# Side-chain swaps in a nanobody against HesB

The target is the Fe-S cluster assembly protein HesB from Actinomycetes.

Target sequence: MLVLTQAAAEVVKSVTSAPQLPQAAGLRISSSVAGPEDASSLQVEAVPGPDAEDQVLEAAGARVFVAPQAARYLDDKILDAQVDETGNARFSLGVQEPGEV

Starting nanobody, numbered sequentially along the chain: QLQLVESGGGLVQAGGSMRLSCAASGSIANSRNGWHRQAPGKQRELVAAILGDFTYYDDSVKGRFTISRDNTKNTVYLQMNSLKVEDTAVYYCARLDFSGLSVRKYWGQGTQVTVSS

Modelled complex:
Amino acid sequence: MLVLTQAAAEVVKSVTSAPQLPQAAGLRISSSVAGPEDASSLQVEAVPGPDAEDQVLEAAGARVFVAPQAARYLDDKILDAQVDETGNARFSLGVQEPGEV
Amino acid sequence: QLQLVESGGGLVQAGGSMRLSCAASGSIANSRNGWHRQAPGKQRELVAAILGDFTYYDDSVKGRFTISRDNTKNTVYLQMNSLKVEDTAVYYCARLDFSGLSVRKYWGQGTQVTVSS
Repeated sequence: MLVLTQAAAEVVKSVTSAPQLPQAAGLRISSSVAGPEDASSLQVEAVPGPDAEDQVLEAAGARVFVAPQAARYLDDKILDAQVDETGNARFSLGVQEPGEV
Repeated sequence: QLQLVESGGGLVQAGGSMRLSCAASGSIANSRNGWHRQAPGKQRELVAAILGDFTYYDDSVKGRFTISRDNTKNTVYLQMNSLKVEDTAVYYCARLDFSGLSVRKYWGQGTQVTVSS
């Protein structure tokens, strides 16, 4: 299951306006290809709710929806985020520590 | 480079109406759009946002303000009705663009709205 750093959770809340929305808005992670093998085909977008087949994750008030095509690839990943000096954000993916079998 | 240009502000009497426009230099179809305002001496606050089919309004403007967009004109609107002196502020449009794993935030330069009693 995808895990978020605290930095990623804060960026997700910021870009989805989660505290200000009464709906189940969140960040959707999808893939342009089936069965991705790296992050290059992934994309994020703010959406008002999940699609019916999405995996739904909640962490620290952040909602993340994982599209079916991306779910297997993301299952062992950590989502991190960086915010630059201009306020733009970039998500990145790391691999979870192997202690979780 | 994406630019956002607000227009439509000015002076209006309390109880009046005004429509703000935010013209973007590029497509708005896949973006999150919103309006913020900043009154003198206060922090900038979110007033309304549009995300897909979902709209959000601050409690102070619900029922009076309406956010909308026209994707053919790449323009986001804020219709403001039943204006109050407390609505006096500089209004900024804002946009978030999503591309791959990146999020970019853009702001307009602002348009003054002054509501007189």

All structures here are computed, and each outcome reflects how a predicted interface is rated rather than any measurement.

## L51V, F54H and V103N

Do these three swaps damage the interface? Yes, predicted binding suffers badly, and the starting design remains the parent, the best design so far.

In the parent, CDR2 residues L51 and F54 cover the target's L21, P22 and A46 to P48. In CDR3, V103 rests on target V15 and shares a backbone hydrogen bond with target A89. Smaller or more polar side chains plausibly suit these hydrophobic surfaces poorly, but the candidate has no reliable pose, and no one swap can be blamed.

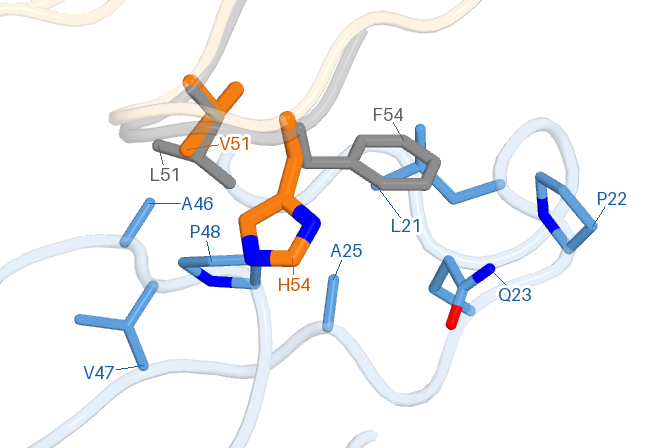
F54H and L51V are laid onto the parent's pose near target L21, P22 and P48, with old side chains gray, new ones orange and target residues blue. Only one of the repeated predictions is pictured each time, with dashes for its possible hydrogen bonds; a bond that most other predictions lack is treated as absent in the text.

## S102E and V103I

Is this CDR3 candidate expected to keep, gain or lose binding? It likely keeps it, and the parent stays.

E102 replaces serine's hydrogen bond to target R90 with a salt bridge, and the larger I103 reaches target F91 as well as V15. Both look like good chemical matches, yet together they bring no clear gain.

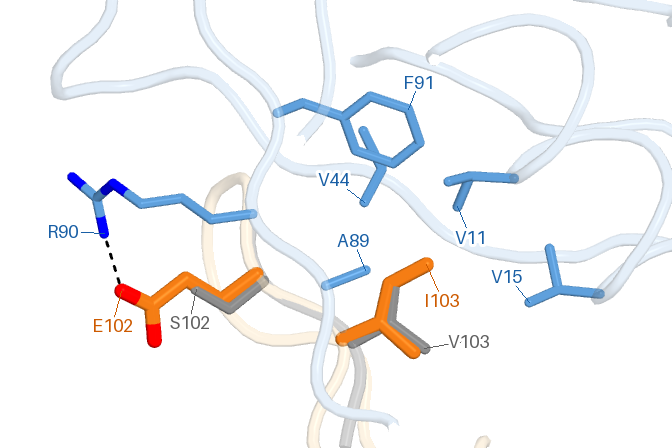
S102E and V103I are shown with target V15, R90 and F91.

## F54I

How does predicted affinity change with F54I? It holds steady, so F54 stays.

Isoleucine still meets target P48 but gives up L21 and P22, and binder V103 slips off target V15. The ring's wider reach seems dispensable in this parent.

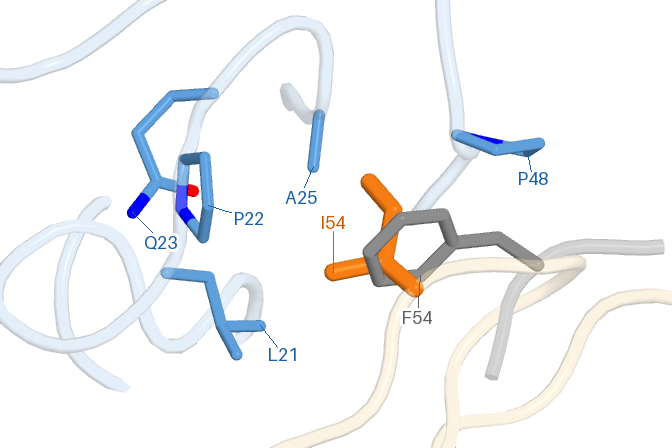
F54I is shown with target L21, P22 and P48.

## Y56G

Does Y56G bind better or worse than the parent? Better: predicted binding improves, and this candidate becomes the parent.

The CDR2 tyrosine lies against Q20 and L21 in a target loop, whereas glycine hardly reaches them. Since less contact helps, the ring may be crowding that loop.

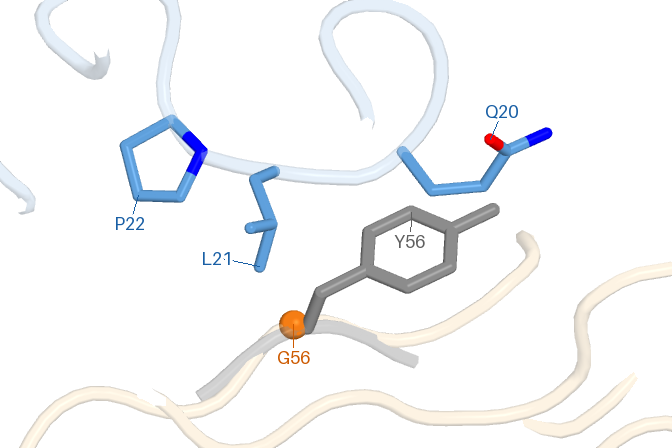
Y56G is shown with target Q20, L21 and P22.

## R104N

Is there any binding benefit from R104N? Neither benefit nor harm is predicted, and the swap is left behind.

Both side chains lie against target N88, which suggests that this CDR3 contact needs neither arginine's length nor its charge.

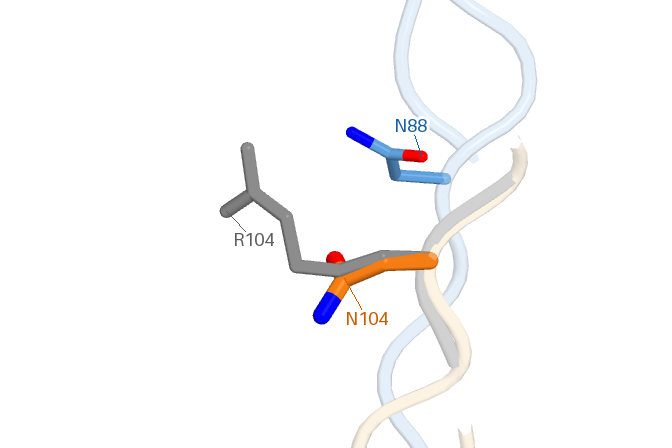
R104N is shown with target N88.

## L101G, S102N and V103I

Is this candidate worth pursuing for binding? No, it is predicted to bind far worse, and the parent stands.

The parent's L101 nestles against target L42 and F91, its S102 hydrogen-bonds to target R90, and its backbone at 101 and 103 pairs with that target strand. The candidate cannot be placed with confidence. Glycine removes a hydrophobic anchor and loosens the backbone, making L101G a reasonable suspect, though it is not tested alone.

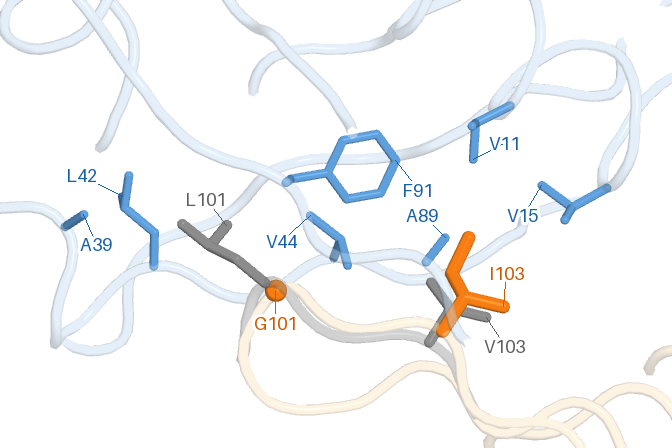
L101G and V103I are shown with target V15, L42 and F91.

## A49S

Does A49S harm the interface? No, predicted binding holds, though the parent keeps alanine.

In CDR2, A49 touches target L21, while serine only grazes target A18. Binder R32 also gains a hydrogen bond to the backbone of target V15. The small alanine contact appears easy to spare.

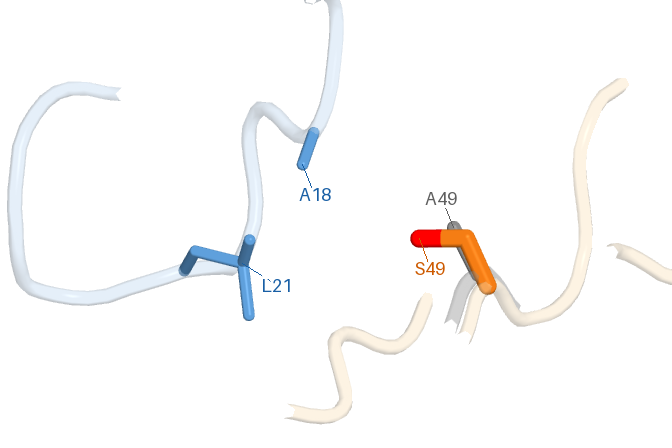
A49S is shown with target A18 and L21.

## F98L and G100A

Should this CDR3 pair keep, gain or lose binding? It is expected to lose binding and is dropped.

L98 meets the same target residues as phenylalanine (V15, V44, E45 and A46), and A100 retains the backbone bond to target V44. The contacts do not explain the loss, although leucine may fill the space less fully than a ring.

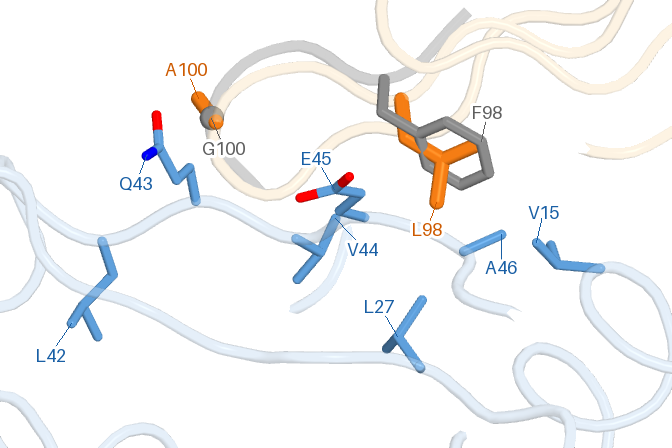
F98L and G100A are shown with target V15 and V44 to A46.

## A49I and G100I

What happens to predicted affinity with these two isoleucines? It stays about level, and neither is adopted.

I49 reaches target Q20 as well as L21, and the backbone of binder framework residue L46 gains a hydrogen bond to Q20. I100 trades the backbone bond with target V44 for contact with target S40, while binder S102 lets go of target R90. The gains and losses may cancel.

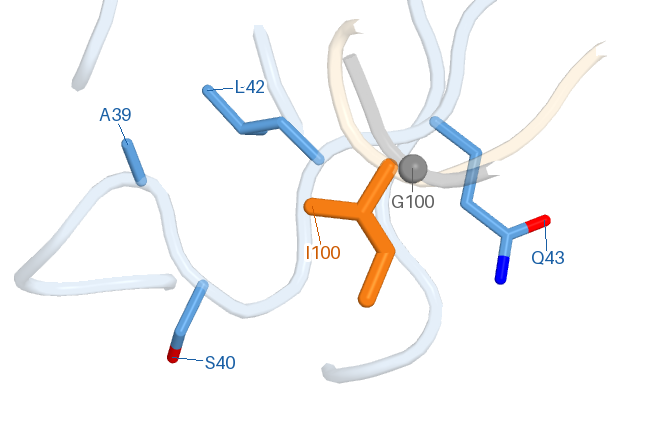
G100I is shown with target S40, L42 and Q43.

## L51I

Is L51I a better or worse binder than the parent? Neither: predicted binding is about the same, so leucine stays.

Isoleucine keeps target A46 and V47 and exchanges P48 for L21. This hydrophobic patch seems to accept either shape.

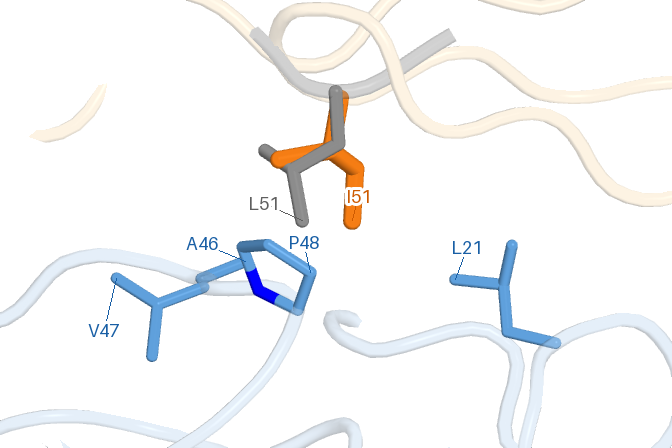
L51I is shown with target L21, A46, V47 and P48.

## F54Y, S102D and K105N

Do these swaps offer any binding benefit? Yes, a benefit is predicted, and all three enter the parent.

Y54 hydrogen-bonds to the backbone of target Q20 and covers L21, P22 and P48, where this parent's phenylalanine meets only P48. D102 turns the hydrogen bond with target R90 into a salt bridge, and N105 keeps the backbone bond to target N88. Among other shifts, binder L46 gains a bond to target Q20. The added hydroxyl and negative charge may both help, but their shares cannot be separated.

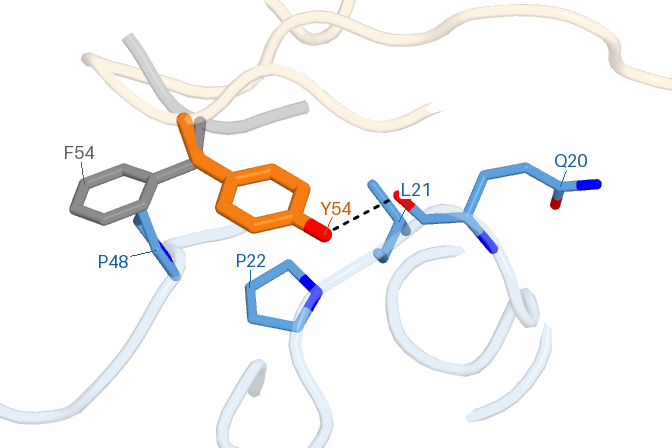
F54Y is shown with target Q20, L21, P22 and P48.

## R32I and V103I

Is this pair worth taking forward? Yes, it is expected to bind better and becomes the parent.

In CDR1, I32 gives up arginine's hydrogen bond to the backbone of target V15 and settles against target A46. I103 keeps valine's contacts with target A89 and F91, and binder F98 regains contact with V15. A closer hydrophobic fit is a plausible cause, from either swap or both.

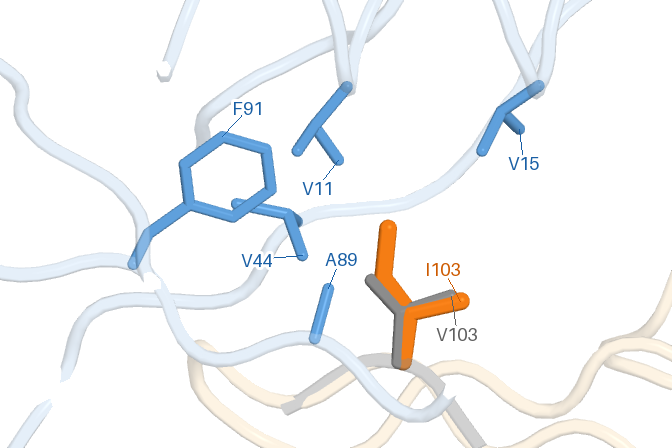
V103I is shown with target V15, A89 and F91.

## Y54A, L96D and D102E

Does this trio damage the interface? Yes, predicted binding suffers severely, and the parent is kept.

A54 holds only target P22, losing the ring's other contacts and the hydrogen bond. In CDR3, D96 abandons leucine's contact with target V15, a hydrophobic residue ill suited to a charge. E102 still pairs with target R90, but binder L46 and D58 lose their bonds to target Q20. Several of these changes could contribute.

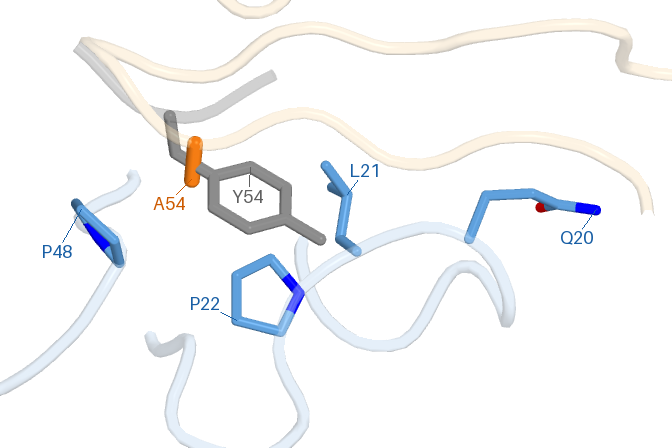
Y54A is shown with target Q20, L21, P22 and P48.

## G56Y and N105K

Would restoring these starting residues keep, gain or lose binding? A loss is predicted, so G56 and N105 stay.

K105 preserves the backbone bond to target N88. Y56 presses on target Q20, which glycine only brushes, and binder L46 and D58 lose their hydrogen bonds to it. This fits the idea from Y56G that bulk here gets in the loop's way.

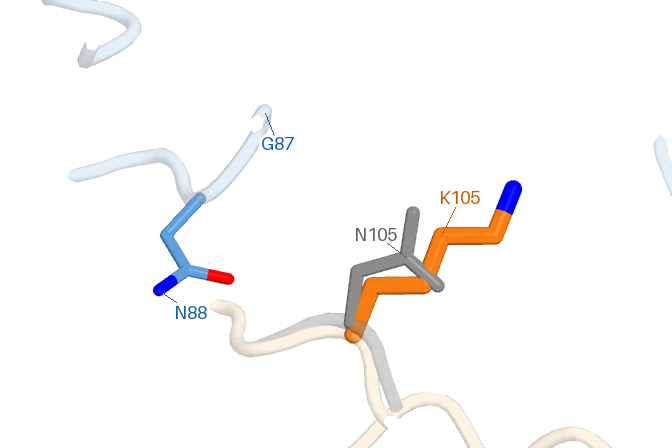
N105K is shown with target G87 and N88.

## G56L and D102E

How does predicted affinity respond to this pair? It falls sharply, and the parent is unchanged.

L56 leans on target Q20 and L21, and again the bonds from binder L46 and D58 to Q20 disappear. Binder L51 also leaves target P48. Crowding at 56 is a likely factor, but the longer E102 may carry a cost despite keeping the salt bridge to target R90.

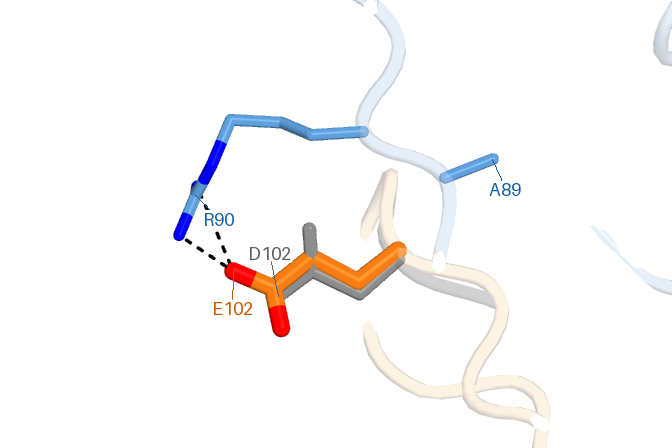
D102E is shown with target A89 and R90.

## I28S

Does the I28S candidate hold the target more or less tightly than the parent? It is predicted to bind more tightly, and the swap is carried forward.

Neither side chain at this CDR1 position makes lasting contact with the target, so the contacts offer no explanation. An indirect effect on the loop's shape is possible.

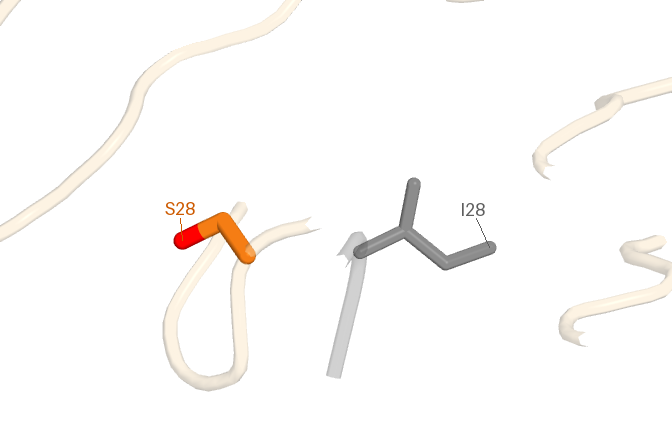
I28S is shown with no target residue near enough to draw.

## S99Y and L101I

Does binding benefit from these CDR3 swaps? No, they are a large predicted liability and are not kept.

S99 skims target Q43, while tyrosine finds no stable partner. I101 adds target Q43 and V44 to leucine's contacts but loses the backbone bond to target F91, and binder L46 loses its hold on target Q20. Branching near the backbone may disturb strand pairing, though S99Y could also be responsible.

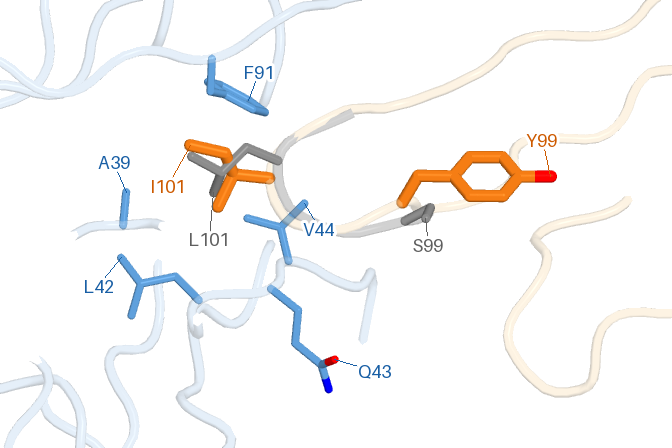
S99Y and L101I are shown with target L42, Q43, V44 and F91.

## The resulting design

The best design overall carries I28S, R32I, F54Y, Y56G, S102D, V103I and K105N. It is predicted to bind far better than the start, with a confidently modelled interface.

Final sequence: QLQLVESGGGLVQAGGSMRLSCAASGSSANSINGWHRQAPGKQRELVAAILGDYTGYDDSVKGRFTISRDNTKNTVYLQMNSLKVEDTAVYYCARLDFSGLDIRNYWGQGTQVTVSS

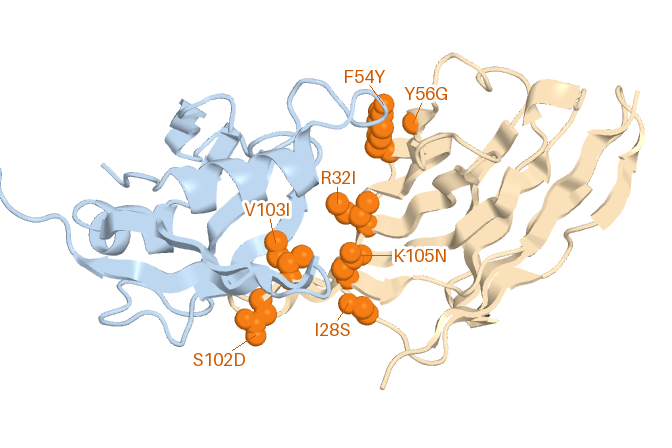
The whole complex shows the target in pale blue and the binder in pale orange, with side chains that differ from the start as orange spheres.

## What HesB wants from a binder

The predictions favor a CDR3 whose backbone at 100, 101, 103 and 105 hydrogen-bonds to the target's strands. Hydrophobic side chains support it: L96 and F98 on target V15, L101 on target L42 and F91, and I103 on F91. The best design sets aspartate at 102 opposite target R90, while 104 accepts arginine or asparagine.

Elsewhere they favor leucine or isoleucine at 51, and glycine at 56, which appears to leave target Q20 room to bond with binder L46 and D58. Tyrosine at 54 and isoleucine at 32 are supported only as parts of combinations, and serine at 28 is favored for reasons the contacts do not show.

They disfavor bulk at 56, along with combinations that shrink or add charge to the hydrophobic anchors or break the backbone bond to target F91. Extra contacts alone do not reliably raise predicted affinity.